Client: The target is a GIY-YIG domain-containing protein from Hyphomicrobium, possibly just one domain of it: MGLQGFAPQKNVERIPAVYWPGVSGALHLHWAFSCRELPPFAAGHFNYVFVRSMPDGERTPLFIGETANFIERMQDHEQWRNAICLGMNEVHVNLSADSYWGRRLIESDLLQTHRPPLNRG

The starting binder is a nanobody, numbered sequentially along its chain: QVQLVESGGGLVQAGGSLRLSCAASGSISGIKIMGWYRQAPGKQRELVAAIADDGSTYYADSVKGRFTISRDNAKNTVYLQMNSLKPGDTAVYYCNLLQKLDDELYLYWGQGTQVTVSS

Computed backbone of the complex, before any changes:
């Protein structure tokens, strides 16, 4: 990757894309963020996956959910703390749905495939 | 391909006000969110305020009621009006933006502007 000129590209990062398959056969595009700091889209609504990502590239989904207000949900989110204890280091977010029911459909499609430990209680 | 230029930082006495500006230039299509983070010495960077392309906003609890984020779409500029400043607001303030282009997502950061609040 070449950086050049007045504004070398060291102040820009491409957010990695990760596809999670659903039971429908759909591949749901997600954007992988580190959970070390809040994502810049705190005012958005989206689907999300709490993920443990290992150095060898293995990614384990720990919790699957949806929210209309990510930050408000995270302040009181019981499963956030549980996911941290299970080794969560990434949050994958899906920005494709624009309605509550659209987000619920994506959530259901993913849950029927992956069965994360924190969604079972 | 997006450049961010912050301005408006400086030294101010407690109780005072400052207005930060961040102008975006270059390939500006697909900007979804613009926002402000801050980092004080020895602390983790924290999100202060954000504004999405639909006008929805977020504020950290520590600044609610004192800070206002706004956006001028014609100038591709985001502002942070900071009122009732406290010494605890002292930090480098960074503008950022999130740009979605088809199947790619980019996060851009400005160089930062210092805000110092004296007691």
């Amino acid at each position: 990757m070449g950086l050049q000129g007045f504004a070398p590209q060291k102040n820009v990062e491409r957010i990695p894309a990760v596809y999670w398959p659903g039971v429908s056969g759909a591949l749901h595009l997600h954007w992988a963020f580190s959970c070390r700091e809040l994502p810049p889209f705190a005012a958005g609504h989206f689907n999300y996956v709490f993920v443990r990502s290992m150095p060898d590239g293995e990614r384990t989904p720990l919790f699957i959910g949806e929210t209309a207000n990510f930050i408000e949900r995270m302040q009181d989110h019981e499963q956030w703390r549980n996911a941290i204890c299970l080794g969560m280091n990434e949050v994958h977010v899906n920005l494709s749905a624009d309605s509550y029911w659209g987000r619920r459909l994506i959530e259901s499609d993913l849950l029927q495939t992956h069965r994360p430990p924190l969604n079972r209680g | 391909q997006v450049q961010l230029v912050e301005s408006g930082g400086g030294l101010v006495q407690a109780g005072g006000s400052l207005r930060l500006s961040c102008a975006a230039s270059g390939s500006i299509s697909g900007i979804k969110i613009m926002g402000w983070y801050r980092q004080a010495p020895g602390k983790q960077r924290e999100l202060v305020a954000a504004i999405a392309d639909d006008g929805s906003t977020y504020y950290a609890d520590s600044v609610k009621g004192r800070f206002t984020i706004s956006r001028d779409n014609a100038k591709n500029t985001v502002y942070l009006q900071m009122n009732s400043l406290k010494p605890g607001d002292t930090a480098v303030y960074y503008c950022n933006l999130l740009q979605k282009l088809d199947d790619e997502l980019y996060l851009y950061w400005g160089q930062g502007t210092q805000v110092t609040v004296s007691s």

Where do they meet?

Consultant: The site includes the target's strand residues Val12 to Arg14, Trp31 and Phe33, a loop from Arg36 to Ala43, and a helix carrying Ile71. The binder's CDR3 pairs with the target's backbone at Asn11, Glu13 and Ile15, while CDR1, CDR2 and the framework meet the loop. All structures and binding effects here are computed rather than measured.

Client: With that as the baseline, what does L105T in CDR3 do?

Consultant: It is predicted to be very harmful. Leu105 hydrogen-bonds through its backbone to the target's Ile15 and rests against Ile15, Trp31 and Phe33. With threonine, the binder cannot be placed reliably. A shorter, more polar side chain probably suits that greasy patch poorly.

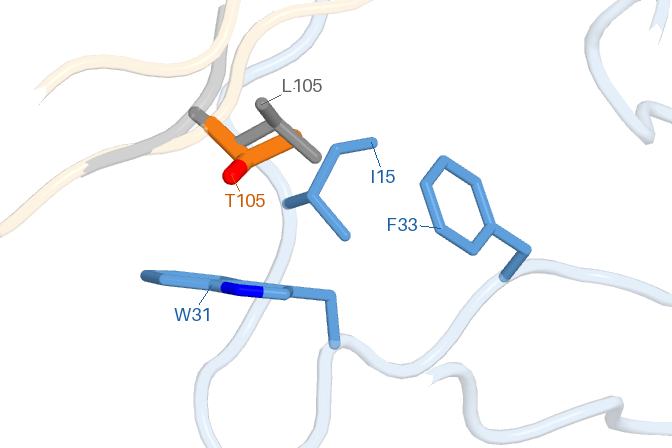
L105T beside the target's Ile15, Trp31 and Phe33, with the old side chain gray, the new one orange and target residues blue. These views use one predicted model apiece and draw its polar contacts as dashes; a bond that most other predictions lack is treated as absent in the text.

Client: And Y106L, next door?

Consultant: That is predicted to be harmless, with no real gain, so the baseline stays. Leucine lies against the target's Val12 and Arg14 just as tyrosine does, suggesting that the aromatic ring is dispensable.

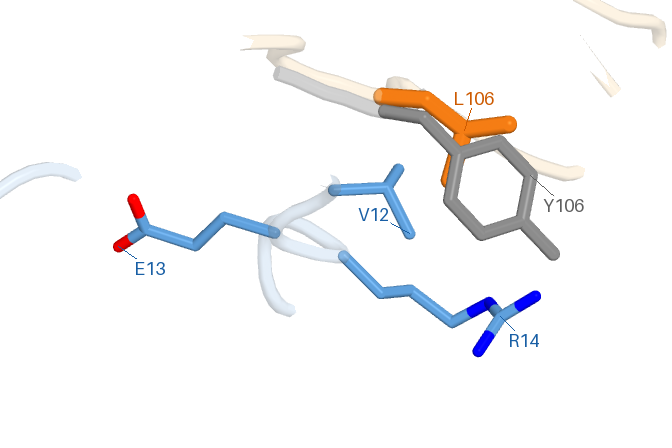
Y106L with the target's Val12, Glu13 and Arg14.

Client: What about E104M, Y106Q and L107Y together?

Consultant: The predicted effect is strongly negative. In the baseline, Glu104 forms a salt bridge with the target's Arg14, Tyr106 covers Val12 and Arg14, and Leu107 pairs with Glu13 through the backbone. No dependable complex emerges after these CDR3 swaps, and the blame cannot be divided.

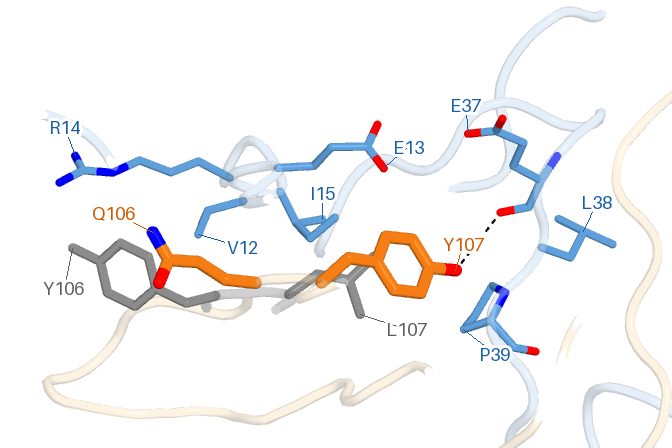
L107Y and Y106Q near the target's Val12 to Ile15 and Glu37 to Pro39.

Client: Suppose the swaps are E104Y and Y106H.

Consultant: This pair is predicted to be very harmful. Both new rings touch the target's Arg14, but Tyr104 cannot form the salt bridge, and His106 lacks the contact with Val12. Either loss could matter.

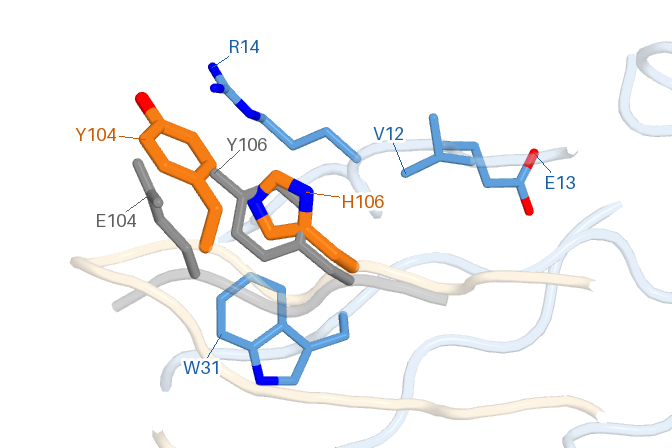
Y106H and E104Y with the target's Val12, Glu13, Arg14 and Trp31.

Client: How does Y106G fare alone?

Consultant: Its predicted effect is sharply negative, and the binder's position becomes uncertain. Glycine leaves nothing to cover the target's Val12 and Arg14, and may loosen CDR3. Since leucine is tolerated, some nonpolar bulk seems to be what counts.

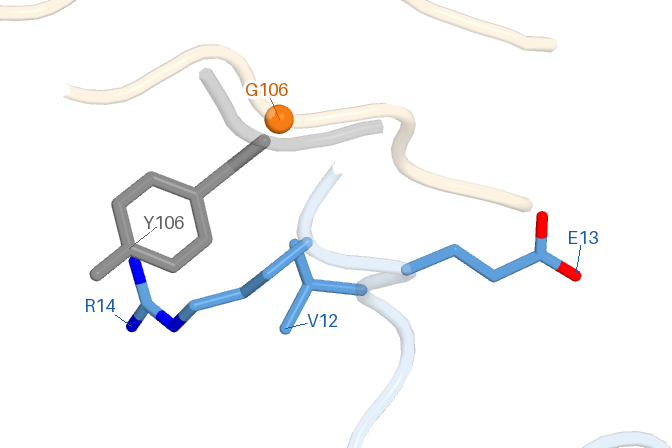
Y106G beside the target's Val12, Glu13 and Arg14.

Client: What happens with Y58M in CDR2 and Y108S in CDR3?

Consultant: The design is predicted to suffer badly. Tyr58 touches the target's Ala42, Ala43 and Ile71, and methionine loses Ala43. Tyr108 leans on the target's Val12, whereas serine only grazes Asn11 and Val12. Losing either ring's broad surface could be responsible.

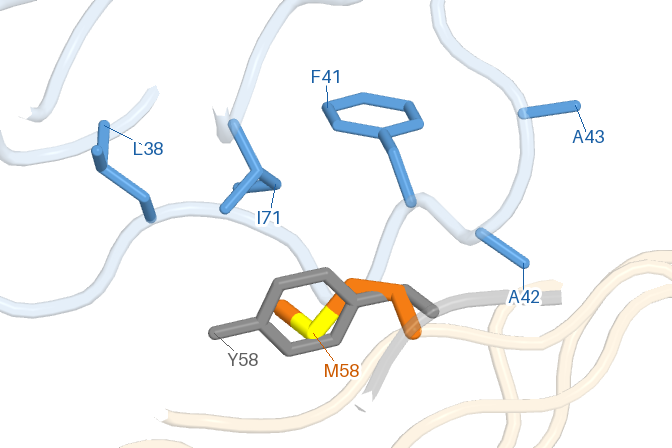
Y58M near the target's Ala42, Ala43 and Ile71.

Client: And Y58S with L98A in CDR3?

Consultant: Together they are predicted to be very harmful. Ser58 keeps only the target's Ala43, giving up Ala42 and Ile71. Ala98 still meets the target's Phe41 and adds Pro40, which the binder's Ile33 loses. Although other CDR3 contacts appear, two smaller side chains probably fill the interface less well.

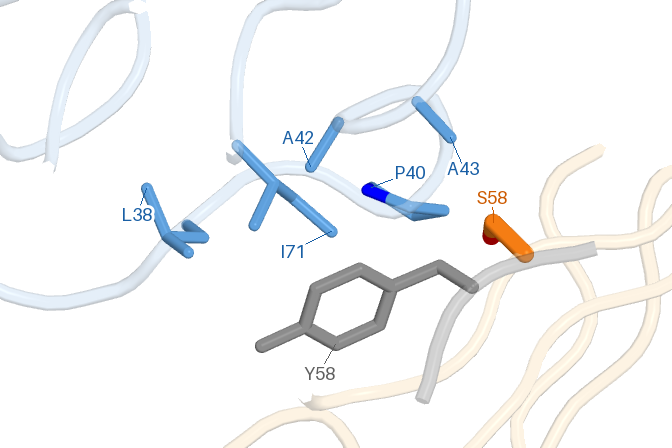
Y58S near the target's Ala42, Ala43 and Ile71.

Client: How about Y58W, D103T and L107R?

Consultant: The predicted effect is positive, and this design becomes the baseline. Trp58 trades the target's Ala42 and Ala43 for Gln75 while keeping Ile71. Arg107 retains the backbone pairing with the target's Glu13, lies along Glu13 and Pro39, and hydrogen-bonds to the backbone of Glu37 and Leu38. Arginine's long reach and hydrogen-bond donors suit such a loop. Thr103 in CDR3, like the aspartate before it, is marginal to the interface. No single swap can claim the gain.

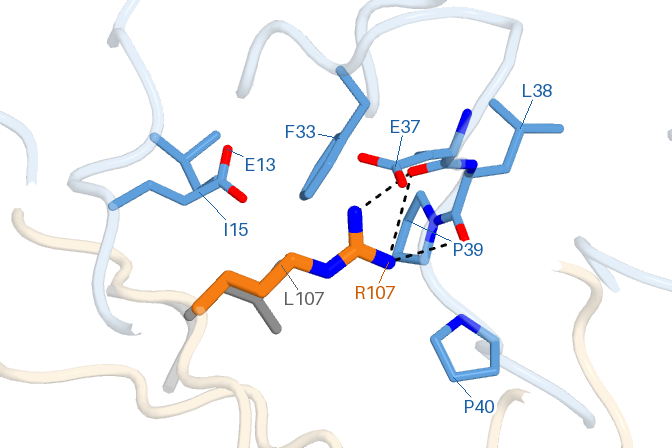
L107R with the target's Glu13, Glu37, Leu38 and Pro39.

Client: From there, what do R107H and Y108W do?

Consultant: They are predicted to be very harmful. His107 keeps the backbone pairing and touches the target's Ile15, but loses the bonds to Glu37 and Leu38, perhaps because it is too short. Trp108 meets the target's Val12 as tyrosine does, and the binder's Leu98 loses the target's Phe33. The missing loop bonds are a plausible, unisolated cause.

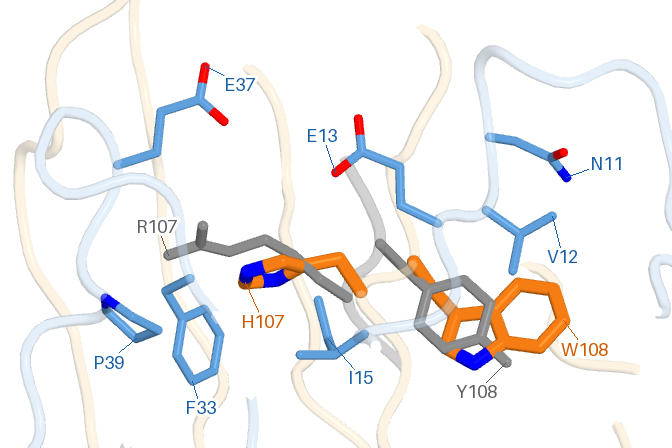
R107H and Y108W near the target's Val12, Glu13, Ile15 and Glu37.

Client: Consider L98G, T103S and Y108Q.

Consultant: The predicted effect is heavily negative, with no trustworthy binding arrangement. The baseline's Leu98 sits against the target's Phe33, Pro39 and Phe41, which glycine has no side chain to fill. Tyr108's ring over the target's Val12 also goes. Those changes seem likelier causes than the one at peripheral position 103.

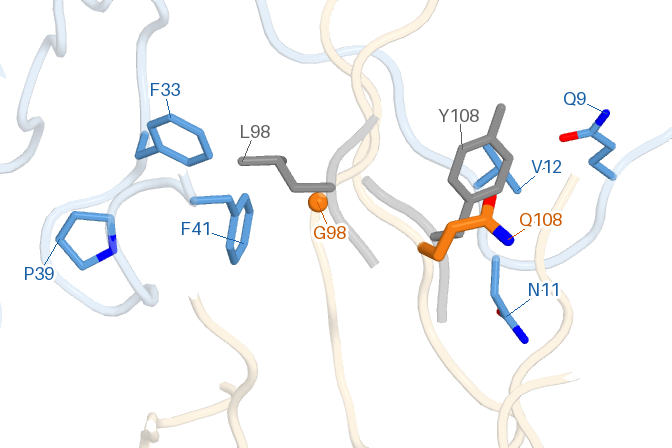
L98G and Y108Q with the target's Val12, Phe33, Pro39 and Phe41.

Client: What about D54Y in CDR2?

Consultant: It is predicted to be harmful. Asp54 only brushes the target's Ala43, and tyrosine finds no lasting contact. So small a change in contacts does not explain the result.

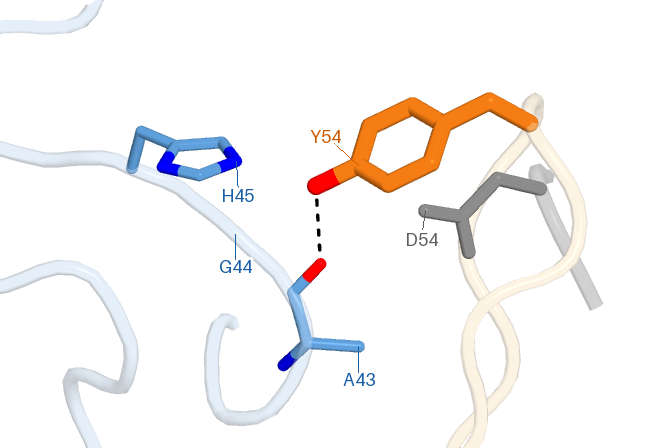
D54Y near the target's Ala43, Gly44 and His45.

Client: And S56T in CDR2, with L98I and R107Y?

Consultant: A large negative effect is predicted, and the binder finds no convincing placement. Ser56 only skims the target's Ala42 and Ala43, but the other swaps alter well-connected residues. Isoleucine branches closer to the backbone than leucine, and tyrosine is unlikely to reproduce arginine's bonds to the target's loop. Their separate effects are unknown.

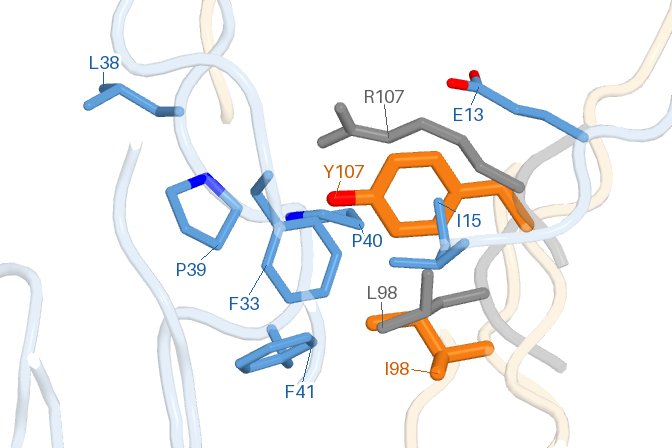
R107Y and L98I near the target's Glu13, Phe33, Leu38, Pro39 and Phe41.

Client: What if W58Y and R107L restore the starting residues, alongside E104D?

Consultant: That is predicted to be harmful. Asp104 keeps the salt bridge with the target's Arg14. Tyr58 touches the target's Ala42 instead of Gln75, and Leu107 retains only the backbone pairing with Glu13. This suggests that Trp58, Arg107 or both contribute, though the shorter acid could also cost something.

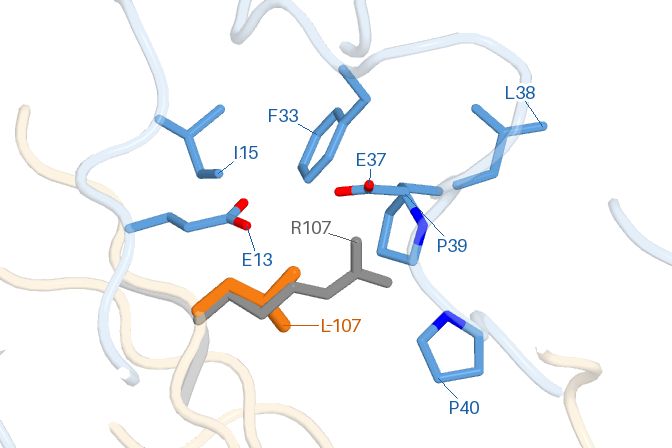
R107L with the target's Glu13, Glu37, Leu38 and Pro39.

Client: How do T103L and L105K fare?

Consultant: The predicted effect is severely negative, leaving the complex poorly defined. Thr103 hardly reaches the target's Trp31, while lysine brings a charge to Leu105's nonpolar spot among the target's Ile15, Trp31 and Phe33. The threonine result at 105 makes that position the likelier cause.

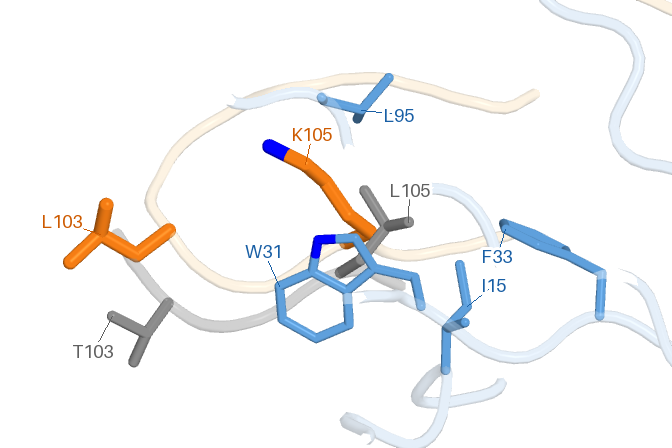
L105K and T103L beside the target's Ile15, Trp31, Phe33 and Leu95.

Client: What does I33A in CDR1 do?

Consultant: This swap is predicted to be helpful and joins the baseline. Alanine keeps isoleucine's contacts with the target's Pro40 and Phe41. Elsewhere, Arg107 gains the target's Ile15, and Glu104 loses its salt bridge with Arg14. A smaller side chain may let the loop settle more comfortably, though the contacts do not establish that.

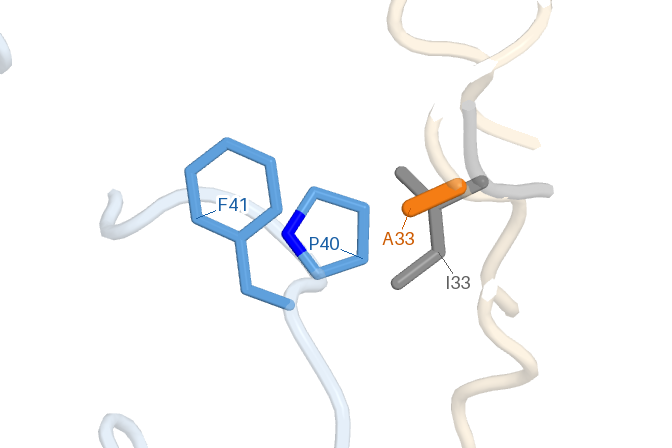
I33A against the target's Pro40 and Phe41.

Client: And A50S in CDR2 with L105S?

Consultant: That design is predicted to be very harmful. Ser50 keeps the target's Pro40 and replaces a nonpolar contact with Ala42 by a hydrogen bond to its backbone. Ser105 preserves the backbone pairing and touches the target's Ile15 and Trp31, but loses Phe33. This fits a need for a sizable hydrophobic residue at 105, although Ser50 may contribute.

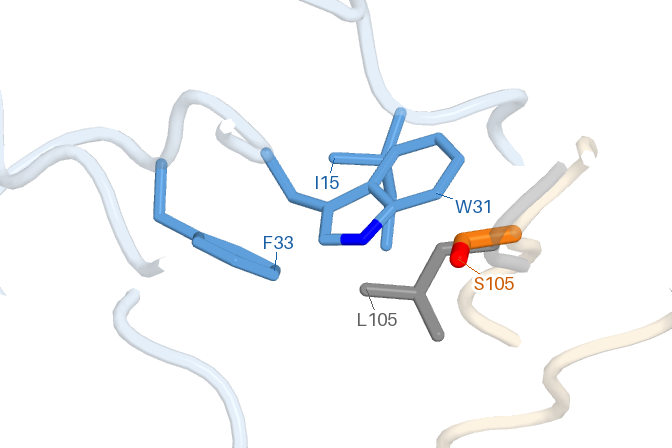
L105S with the target's Ile15, Trp31 and Phe33.

Client: What about G35D in CDR1 with S56T?

Consultant: Here the predicted effect is negative. Asp35, like glycine, only grazes the target's Pro40, and Thr56 loses serine's faint contact with Ala42 and Ala43. The binder's framework Leu47 loses the target's Ile71, although Glu104 regains its salt bridge. A charge at 35 may be awkward to accommodate, but the contacts give no clear cause.

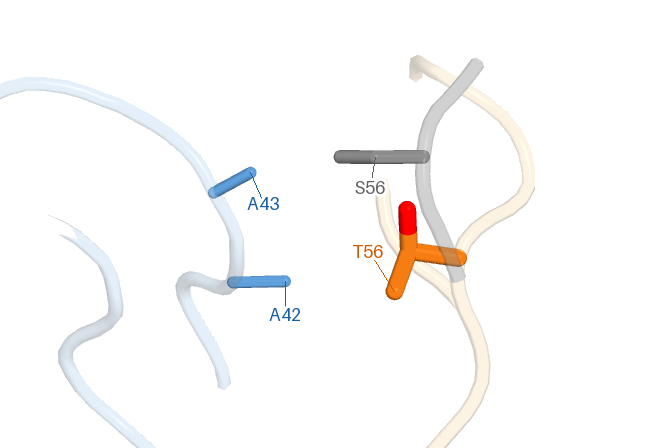
S56T near the target's Ala42 and Ala43.

Client: And M34A in CDR1 with L98M?

Consultant: The pair is predicted to be helpful and becomes the baseline. Met98 keeps leucine's contacts with the target's Phe33, Pro39 and Phe41 and adds Pro40, perhaps because its flexible chain follows that surface better. Position 34 stays at the fringe of the target's Pro40, and Glu104's salt bridge returns. Ala34 could act indirectly, so the credit stays with the pair.

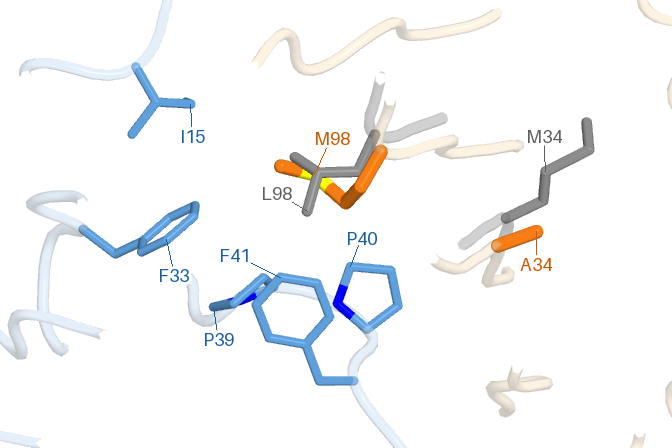
L98M and M34A with the target's Phe33, Pro39, Pro40 and Phe41.

Client: Which design is best overall?

Consultant: That last one, carrying I33A, M34A, Y58W, L98M, D103T and L107R. It is predicted to bind far better than the start, with a confidently modelled interface: QVQLVESGGGLVQAGGSLRLSCAASGSISGIKAAGWYRQAPGKQRELVAAIADDGSTWYADSVKGRFTISRDNAKNTVYLQMNSLKPGDTAVYYCNLMQKLDTELYRYWGQGTQVTVSS

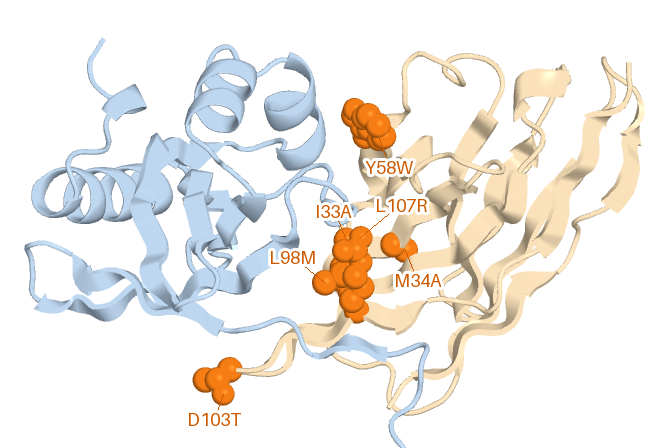
The final complex, with the target pale blue, the binder pale orange and side chains that differ from the start as orange spheres.

Client: So what does this target want from a binder?

Consultant: The predictions favor a CDR3 that pairs with the target's backbone at Asn11, Glu13 and Ile15, with leucine at binder position 105 against the target's Trp31 and Phe33. They favor tyrosine or leucine at 106 over the target's Val12 and Arg14, and a small alanine at 33 beside its Pro40 and Phe41.

With less certainty, because these swaps come in groups, they favor methionine at 98 on the target's Phe33 and Pro39 to Phe41, arginine at 107 reaching its loop backbone, tryptophan at 58 against its helix, and tyrosine at 108 over its Val12. Glutamate at 104 suits the target's Arg14, though one design improves without that salt bridge. The binder's framework Tyr37 and Arg45 hold the target's Leu38 and Glu37 in both the starting and final models, but are never varied.

The predictions argue against polar or charged residues at 105, glycine at 106 and tyrosine at 54, and more tentatively against shrinking 58, 98 or 108 or replacing Arg107.